The target was ubiquitin-conjugating enzyme E2 G2.

Target sequence: MAALKRLMAEHRQLMRNPPEALVAGPKTDDNYFEWDALIMGPEATPFEYGVFKCSLTFPKDYPMSPPKMRFLSDIFHPNIYADGRVCISILHPPGDDPMGYESAIERWSPVQNVEKILISVMSMLAEPNCESAANVDAAKLWRDNREQFLLRAKCSVKASLNL

Starting binder sequence: MTEEQKRELAIEIRRLLGFGNGKFRSIEIYEDLLEFSQAVLEGKDATEIAKEGYKEMEKPAKEKGDYESLEKLEKLIEEYEKSQQ

This is the structural model for those sequences.
């Protein structure tokens, strides 16, 4: 109940104040816990011209726990698993660290929302974080052979466009 | 026109088609963006695709009073069309 009200409010906010380069909303009107999102590849990156369809799956206790986010076409990026799951700190739930030490890295909290998630993903596309790589091969190329990374990453654009 | 200038023009046309005038439902925008982007990336002339997108945008934009986006998009499509001759 609380999660549904929050998700409906977020959708209304996105419709009233649409962010640039991002579209997100429920796949169907009768299930607000499953969303589609479209992310346009950031200018001046190898992902430029890409139209990346993503899914977000929200937990029943949203916004206490983050959604899971997945790219639906193949994409070569250090912070995205081969199966499309997005691995960035804003989608990371609070740790189970009994000592209470948390890194300075921004993590999920109930004040976060879908818009902030999508903005963080766009930032991730332009600025990979190779410290915590979900795709080791992509992280290695980003660090050690930027030209080959760019060539491999550009294939993601074709995949997003069904080419 | 340089290849960089053509790319910037196509990006702005795509932005206006997708986000101008509040086409905010993902499935409706996705197909328009996909078709335009595919044509541009394949080196094909996407002029007619852009003109169809303009027609689809016209009624919603006028209903919201957003004539500025319509005028800007029309000019960009004309410039794009000239670059494809």
């Amino acid at each position: 109940m609380a999660a549904l009200k929050r998700l409906m409010a977020e959708h209304r906010q996105l419709m009233r104040n649409p962010p640039e380069a991002l579209v997100a909303g429920p796949k169907t009107d009768d299930n607000y816990f499953e969303w589609d999102a479209l992310i346009m590849g950031p200018e001046a990156t190898p992902f430029e011209y890409g139209v990346f369809k993503c899914s977000l799956t929200f937990p029943k206790d949203y916004p206490m726990s983050p959604p899971k986010m997945r790219f639906l076409s193949d994409i070569f990026h250090p912070n995205i698993y081969a199966d499309g799951r997005v691995c960035i700190s804003i989608l990371h739930p609070p740790g189970d660290d009994p000592m209470g030490y948390e890194s300075a890295i921004e993590r999920w909290s109930p004040v976060q929302n879908v818009e902030k998630i999508l903005i963080s993903v766009m930032s991730m596309l332009a600025e990979p974080n190779c410290e915590s790589a979900a795709n080791v091969d992509a992280a290695k190329l980003w660090r050690d052979n930027r030209e080959q990374f760019l060539l491999r990453a550009k294939c993601s654009v074709k995949a997003s466009l069904n080419l | 026109m340089t290849e960089e200038q053509k790319r910037e023009l196509a990006i702005e046309i795509r932005r206006l088609l997708g986000f101008g005038n509040g086409k905010f439902r993902s499935i409706e925008i996705y197909e328009d963006l996909l078709e335009f982007s595919q044509a541009v990336l394949e080196g094909k002339d996407a002029t007619e695709i852009a003109k169809e997108g303009y027609k689809e945008m016209e009624k919603p934009a006028k209903e919201k009073g957003d004539y500025e986006s319509l005028e800007k998009l029309e000019k960009l499509i004309e410039e794009y069309e000239k670059s494809q001759q």

All structures and outcomes here were computed by a predictive model rather than measured, and real binding may differ.

## Variant 1: position 33

Leu33 to Tyr changed a residue in the binder's second helix that only grazed the target's Met40 and Val51. The predicted effect was neutral, and the starting design was kept. The variant could not be placed reliably, leaving the ring's contacts unknown.

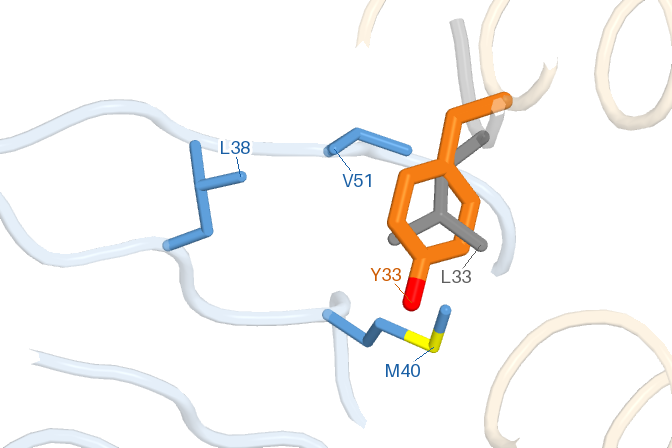
Leu33 to Tyr near the target's Leu38, Met40 and Val51, with the old side chain gray, the new one orange and target residues blue. Each close-up shows one of several predicted models, with close polar atoms joined by dashes; the text counts only contacts that most of the models share.

## Variant 2: positions 19, 24 and 37

Phe19 to Trp and Phe24 to Asp in the first helix accompanied Ser37 to Trp in the second. On the target, Phe19 had rested against Ala21, Leu22 and Met40, Phe24 had brushed Pro18 and Val23, and Ser37 had met Leu161. The variant ranked worse and was dropped. Its placement was uncertain, though crowding by either tryptophan was a possible cause.

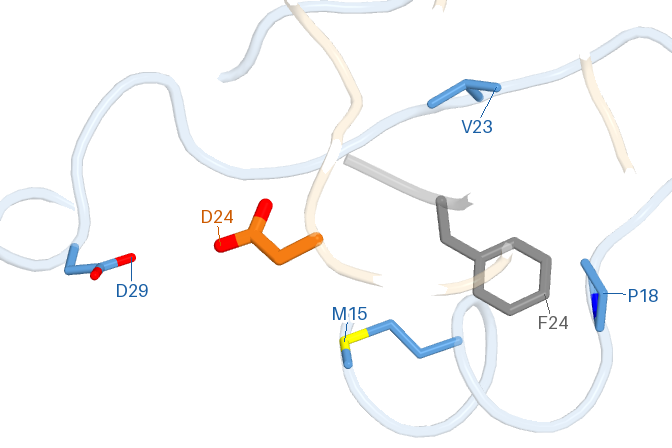
Phe24 to Asp, overlaid on the earlier design's pose, near the target's Met15, Pro18, Val23 and Asp29.

## Variant 3: positions 14, 33 and 34

The changes were Arg14 to Lys, Leu33 to Glu and Leu34 to Tyr. Arg14 had lain against the target's Met40 and Tyr49, hydrogen-bonding to the latter's backbone. Leu33 had skimmed the target's Met40 and Val51, and Leu34 had touched its Leu161. This was a poorer predicted binder and was set aside. No dependable pose emerged, but a carboxylate at 33 may have suited its nonpolar neighbors badly.

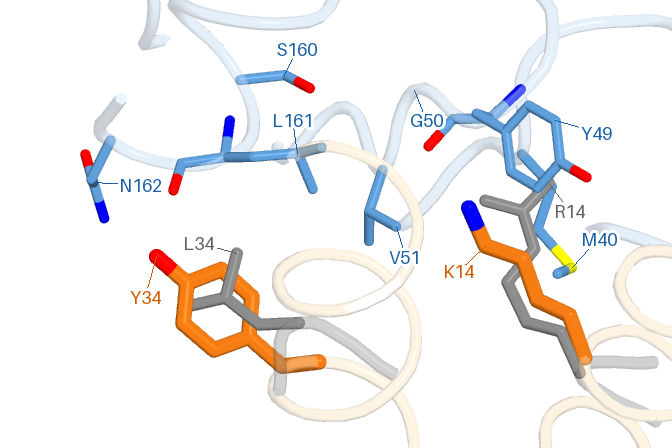
Arg14 to Lys and Leu34 to Tyr, overlaid on the earlier design's pose, near the target's Met40, Tyr49, Val51 and Leu161.

## Variant 4: position 24

Phe24 to Met replaced a ring in faint contact with the target's Pro18 and Val23. The ranking hardly moved, and the start remained the best design so far. Although the pose was unresolved, the result suggested that the ring contributed little.

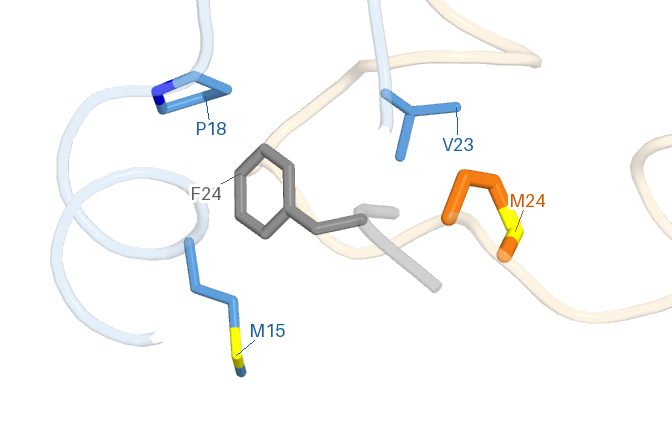
Phe24 to Met beside the target's Met15, Pro18 and Val23.

## Variant 5: positions 7, 15 and 37

This variant combined Arg7 to Val, Arg15 to Tyr and Ser37 to Arg. Arg7 had leaned on the target's Tyr49, with a backbone hydrogen bond between them. Arg15 had grazed the target's Glu20 and Met40, and Ser37 had met its Leu161. The combination was predicted to be deleterious and was discarded. Without a trustworthy pose, no contacts could explain the decline.

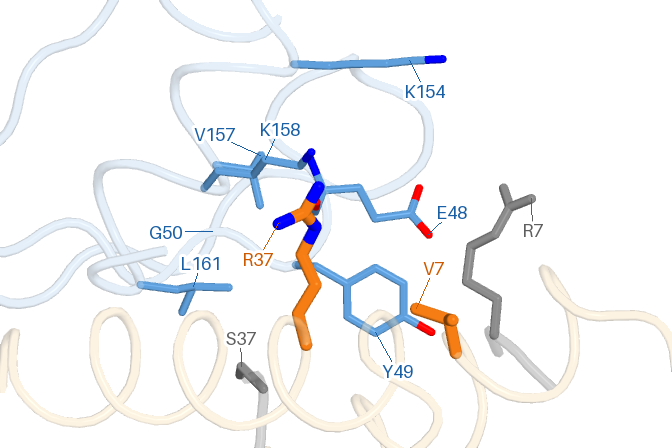
Ser37 to Arg and Arg7 to Val, overlaid on the earlier design's pose, near the target's Glu48, Tyr49, Val157 and Leu161.

## Variant 6: positions 14, 24 and 34

Arg14 to Asp, Phe24 to Met and Leu34 to Lys came together. Arg14 had engaged the target's Met40 and Tyr49, Phe24 had skimmed its Pro18 and Val23, and Leu34 had touched its Leu161. The predicted effect was neutral, so none was kept.

Asp14 retained only the target's Met40, Met24 grazed its Val23, and Lys34 reached both its Val51 and Leu161. The binder's Gln38 lost a hydrogen bond, and its Leu41 left the target's Leu161 and Leu163. These contacts were apparently dispensable in the starting design, or their loss was offset.

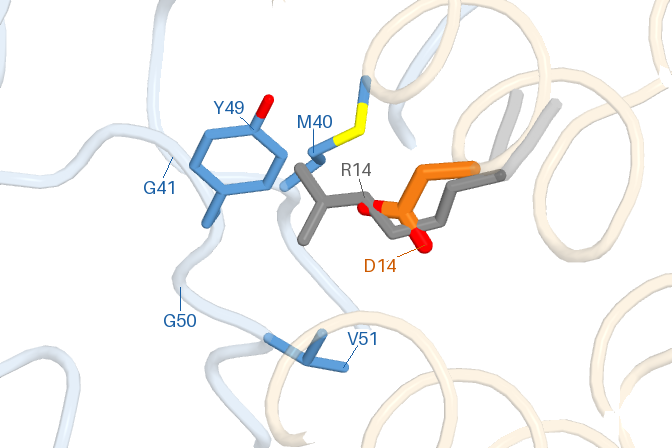
Arg14 to Asp beside the target's Met40, Tyr49 and Val51.

## Variant 7: positions 7, 19 and 24

Arg7 to Val, Phe19 to Met and Phe24 to Ala all fell in the first helix. Arg7 had contacted the target's Tyr49, Phe19 its Ala21, Leu22 and Met40, and Phe24, faintly, its Pro18 and Val23. The variant ranked worse and was dropped. Its position was unclear, but the smaller side chains may have covered too little surface.

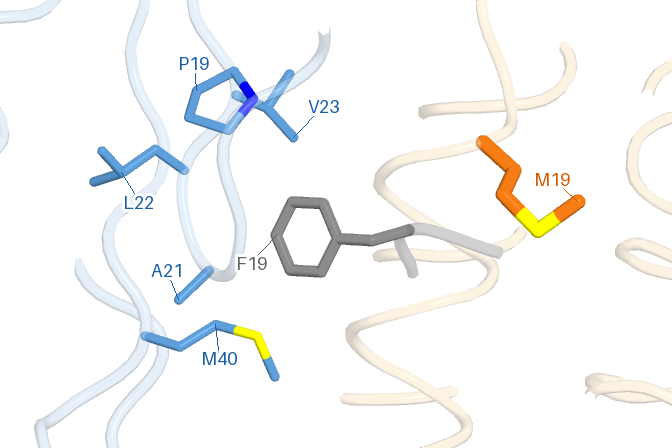
Phe19 to Met, overlaid on the earlier design's pose, near the target's Ala21, Leu22, Val23 and Met40.

## Variant 8: position 33

Leu33 to Ile reshaped a side chain that just reached the target's Met40 and Val51. The change was predicted to be neutral and was not adopted. Ile33 sat more firmly on both, while the binder's Leu41 lost the target's Leu163, perhaps cancelling any gain.

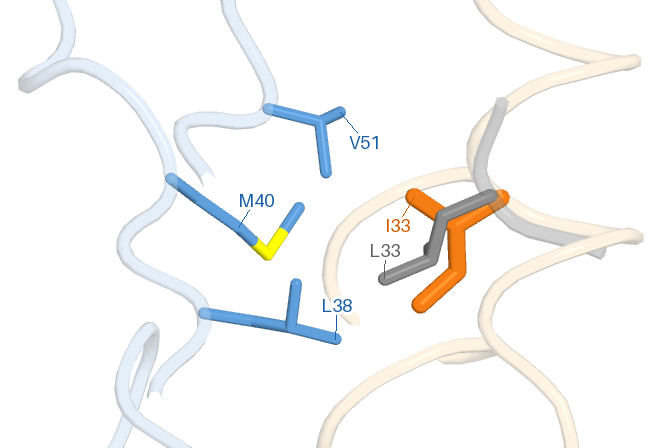
Leu33 to Ile beside the target's Leu38, Met40 and Val51.

## Variant 9: positions 11, 14 and 18

The first helix received Ile11 to Arg, Arg14 to Gln and Gly18 to Met. Ile11 had rested on the target's Glu48 and Tyr49, Arg14 had touched its Met40 and hydrogen-bonded to its Tyr49 backbone, and Gly18 had made no lasting contact. The variant ranked far better and became the best design so far.

Arg11 formed a salt bridge with the target's Glu43 and a hydrogen bond to its Gly41 backbone, while Gln14 preserved the old arginine's contacts. Met18 spread over the target's Ala21, Leu22, Leu38 and Met40. The binder shifted, bringing its Phe19 onto the target's Pro18 and its Arg25 to the target's Asp29 and Pro26 backbone. Burying nonpolar surface and pairing charges probably both helped, though no change was isolated.

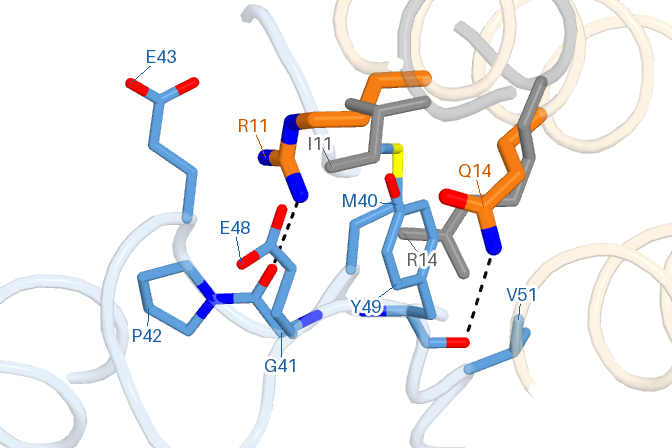
Arg14 to Gln and Ile11 to Arg near the target's Met40, Gly41, Glu43 and Tyr49.

## Variant 10: positions 18, 22 and 30

Met18 to Ile was combined with Gly22 to Asp and, in the second helix, Tyr30 to Asp. Met18 had covered the target's Ala21, Leu22, Leu38 and Met40, Gly22 had grazed its Val23, and Tyr30 had lain on its Leu38. The predicted effect was strongly negative, and variant 9 stood.

Ile18 reached only the target's Val23 and Met40, Asp22 met its Val23, and Asp30 had no stable partner. The binder's Arg25 also lost its hydrogen bond. Shorter reach at 18 and new charges beside nonpolar surface were plausible costs.

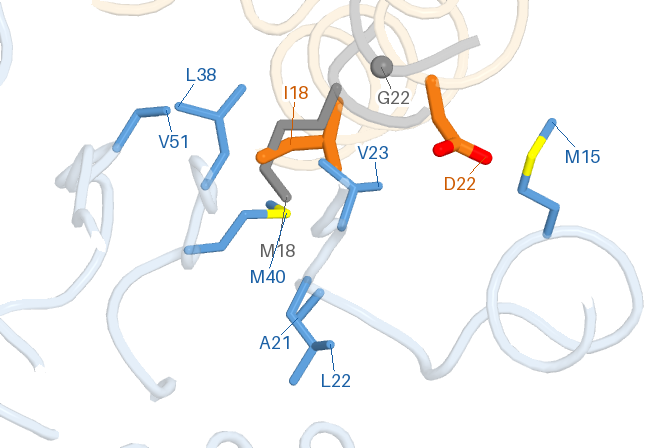
Met18 to Ile and Gly22 to Asp near the target's Leu22, Val23, Leu38 and Met40.

## Variant 11: position 15

Arg15 to Phe replaced a side chain lying against the target's Glu20 and Met40. The result was a poorer predicted binder, which was not kept. Phe15 held both contacts and added the target's Ala21, but the binder's Arg25 lost its salt bridge and hydrogen bond. That distant loss may have outweighed the local gain.

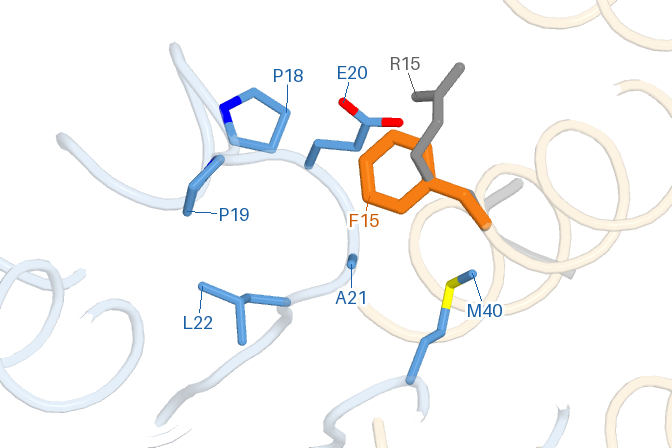
Arg15 to Phe beside the target's Glu20, Ala21 and Met40.

## Variant 12: positions 15, 19 and 65

Arg15 to Phe was joined by Phe19 to Arg and Gly65 to Lys. Arg15 had touched the target's Glu20 and Met40, Phe19 had touched its Pro18, and Gly65, in a loop, had no steady partner. The set was predicted to be beneficial, and all three changes were carried forward.

Phe15 made the same contacts as in variant 11, but the binder's Arg25 now kept its own. Arg19 stayed on the target's Pro18, and Lys65 remained off the interface. Since Phe15 alone had ranked worse, the gain seemed to need one or both companion changes. Arg19 may have replaced the positive charge removed nearby.

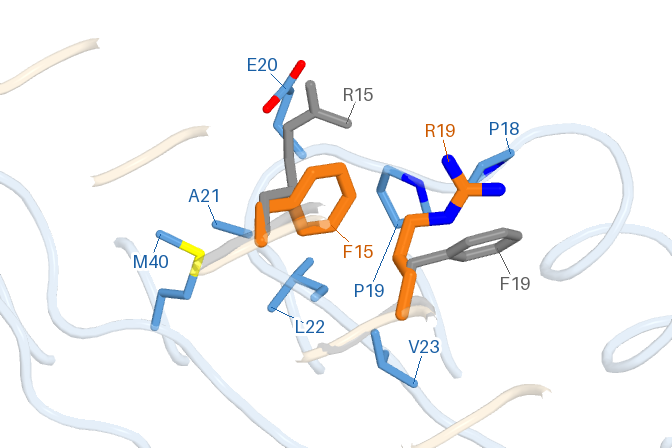
Arg15 to Phe and Phe19 to Arg near the target's Pro18, Glu20, Ala21 and Met40.

## Variant 13: position 22

Gly22 to Phe added a ring where the first helix had only brushed the target's Val23. The variant ranked better and took over as the best design so far.

Phe22 lay across the target's Val23, Ala24, Asp36, Ala37 and Leu38, and the binder's Arg25 gained a hydrogen bond to the target's Lys27 backbone. The flat ring probably buried strand surface that glycine had left uncovered. Made alone, this change could be credited with the gain.

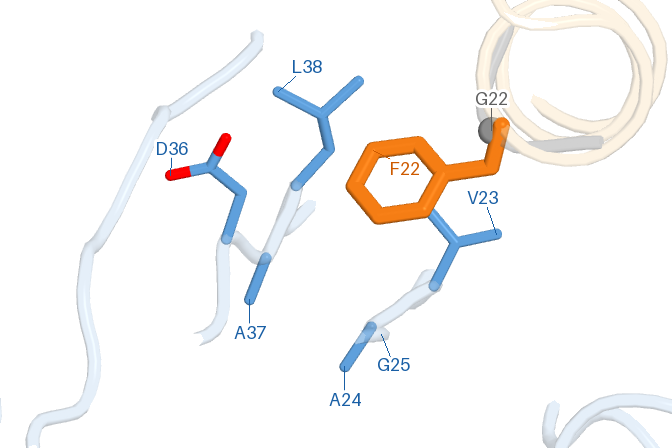
Gly22 to Phe beside the target's Val23, Ala24, Asp36, Ala37 and Leu38.

## Variant 14: positions 34, 38 and 41

The second helix received Leu34 to His, Gln38 to Phe and Leu41 to Arg. On the target, Leu34 had touched Val51 and Leu161, Gln38 had touched Leu163, and Leu41 had touched Val157. The predicted effect was negative, and variant 13 was retained.

His34 and Arg41 hydrogen-bonded to the target's backbone at Leu161 and Lys154, respectively, and Phe38 moved onto its Leu161. However, the binder's His34 and Met18 both left the target's Val51, and its Tyr30 left the target's Leu38. The new bonds apparently did not repay the lost nonpolar packing.

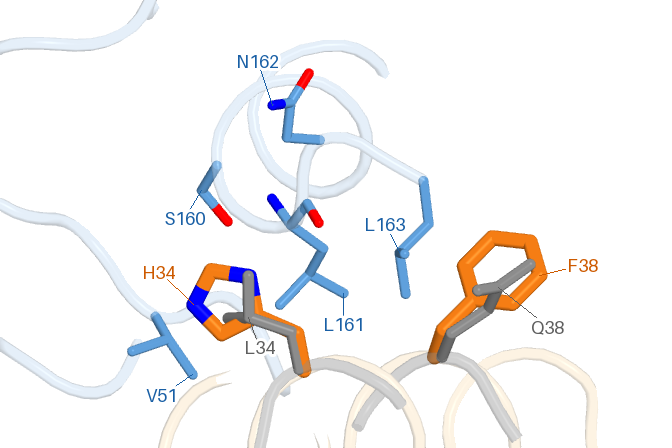
Leu34 to His and Gln38 to Phe near the target's Val51, Leu161 and Leu163.

## Variant 15: positions 7, 11 and 37

The changes were Arg7 to Leu, Arg11 to His and Ser37 to Phe. Arg7 had skimmed the target's Glu48 and Tyr49, Arg11 had touched its Met40 and Glu43 and bonded to its Gly41 backbone, and Ser37 had met its Leu161. The variant ranked far worse and was discarded.

No convincing pose was found. Histidine may have been too short to replace Arg11, or Phe37 too bulky. Every large residue tried at 37 had accompanied a decline, though always alongside other changes.

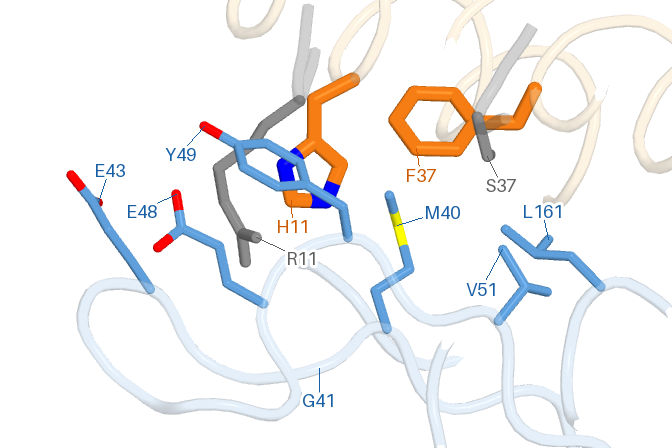
Arg11 to His and Ser37 to Phe near the target's Gly41, Glu43, Tyr49 and Leu161.

## Variant 16: position 41

Leu41 to Tyr enlarged a side chain resting on the target's Val157. The predicted effect was neutral, so the leucine stayed. Tyr41 also reached the target's Tyr49 and Lys158, suggesting that this edge had room for a ring but offered little reward.

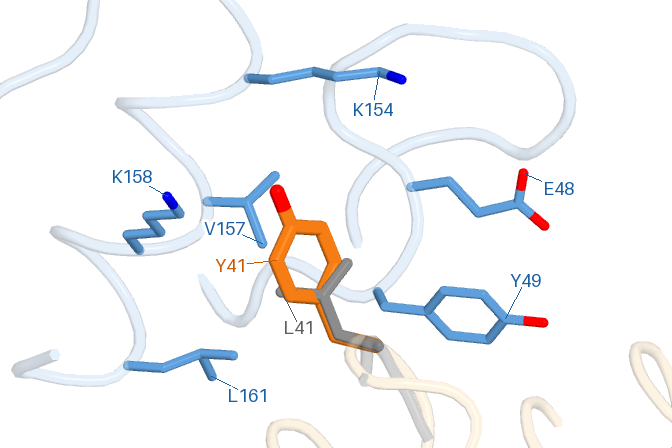
Leu41 to Tyr beside the target's Tyr49, Val157 and Lys158.

## Variant 17: positions 14, 19 and 34

This variant carried Gln14 to Leu, Arg19 to Phe and Leu34 to Phe. Gln14 had touched the target's Met40 and Tyr49 and bonded to the Tyr49 backbone. Arg19 had met the target's Pro18 and Val23, and Leu34 its Val51 and Leu161. It was a much poorer predicted binder and was dropped.

Leu14 exchanged the target's Tyr49 for Val51, losing the hydrogen bond. Both new rings kept the old contacts, and Phe19 added the target's Met15. The binder's Met18 lost the target's Leu22, and its Glu8 came close to the like-charged target Glu20. Any of these shifts might have contributed, as might restoring the Phe15 and Phe19 pairing of variant 11.

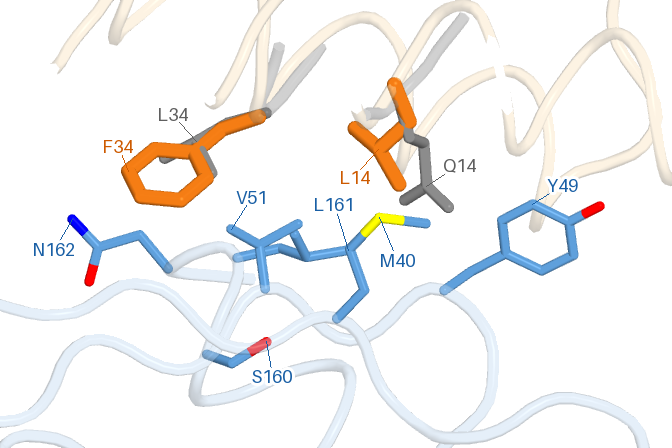
Leu34 to Phe and Gln14 to Leu near the target's Met40, Tyr49, Val51 and Leu161.

## Variant 18: positions 18, 21 and 25

Met18 to Val came with Asn21 to Ile and Arg25 to Asn. Met18 had spanned the target's Leu22, Val23, Leu38, Met40 and Val51, and Asn21 had grazed its Leu38. Arg25, in a loop, had paired with the target's Asp29 and bonded to its Lys27 backbone. The set was predicted to be strongly deleterious and was not kept.

Val18 fell short of the target's Leu22 and Val51, Ile21 still only grazed its Leu38, and Asn25 made no lasting contact. Reduced packing and the missing salt bridge were both likely causes.

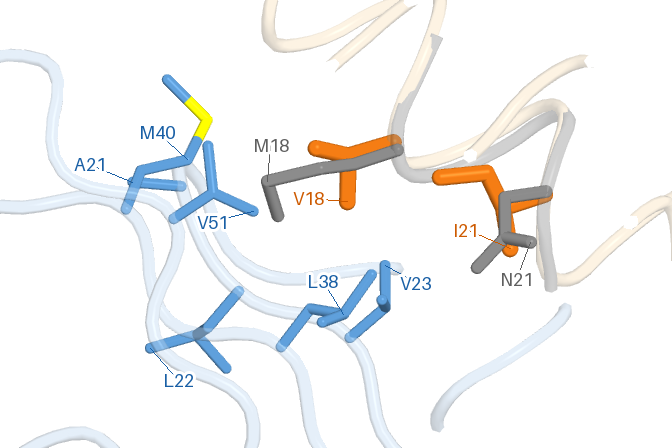
Met18 to Val and Asn21 to Ile near the target's Leu22, Val23, Leu38, Met40 and Val51.

## The final design

Variant 13 was the best overall, ranking far better than the start with a confidently predicted interface. It carried Ile11 to Arg, Arg14 to Gln, Arg15 to Phe, Gly18 to Met, Phe19 to Arg, Gly22 to Phe and Gly65 to Lys.

Final sequence: MTEEQKRELAREIQFLLMRGNFKFRSIEIYEDLLEFSQAVLEGKDATEIAKEGYKEMEKPAKEKKDYESLEKLEKLIEEYEKSQQ

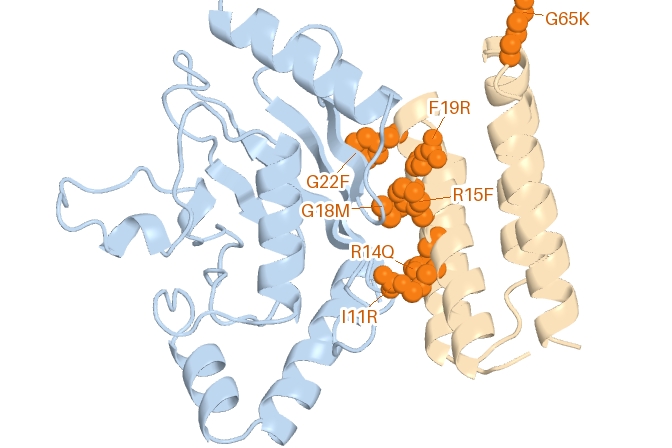
The whole final complex, with the target pale blue, the binder pale orange and side chains that differ from the start as orange spheres.

The predictions favored a first helix that covered the target's nonpolar strand surface around Val23, Leu38, Met40 and Val51, using a long, flexible methionine at binder position 18 and an aromatic ring at 22. Around this core they favored polar anchors: Arg11 toward the target's Gly41 and Glu43, Gln14 toward its Tyr49 backbone, and Arg25 toward its Lys27 backbone and Asp29. The binder's Phe15 was favored only in company with Arg19 and Lys65.

The second helix supplied supporting packing, with Tyr30 on the target's Leu38, Leu33 and Leu34 on its Val51, and Leu34 and a small Ser37 on its Leu161. Enlarging position 41 brought no predicted gain.

The predictions disfavored variants with short branched residues at 18, aspartates at 22 and 30, bulk at 37, rings at 34, aliphatic residues at 7, or replacements of Arg11 or Arg25. These warnings came from combined changes, so they were less certain than the predicted benefit of Phe22.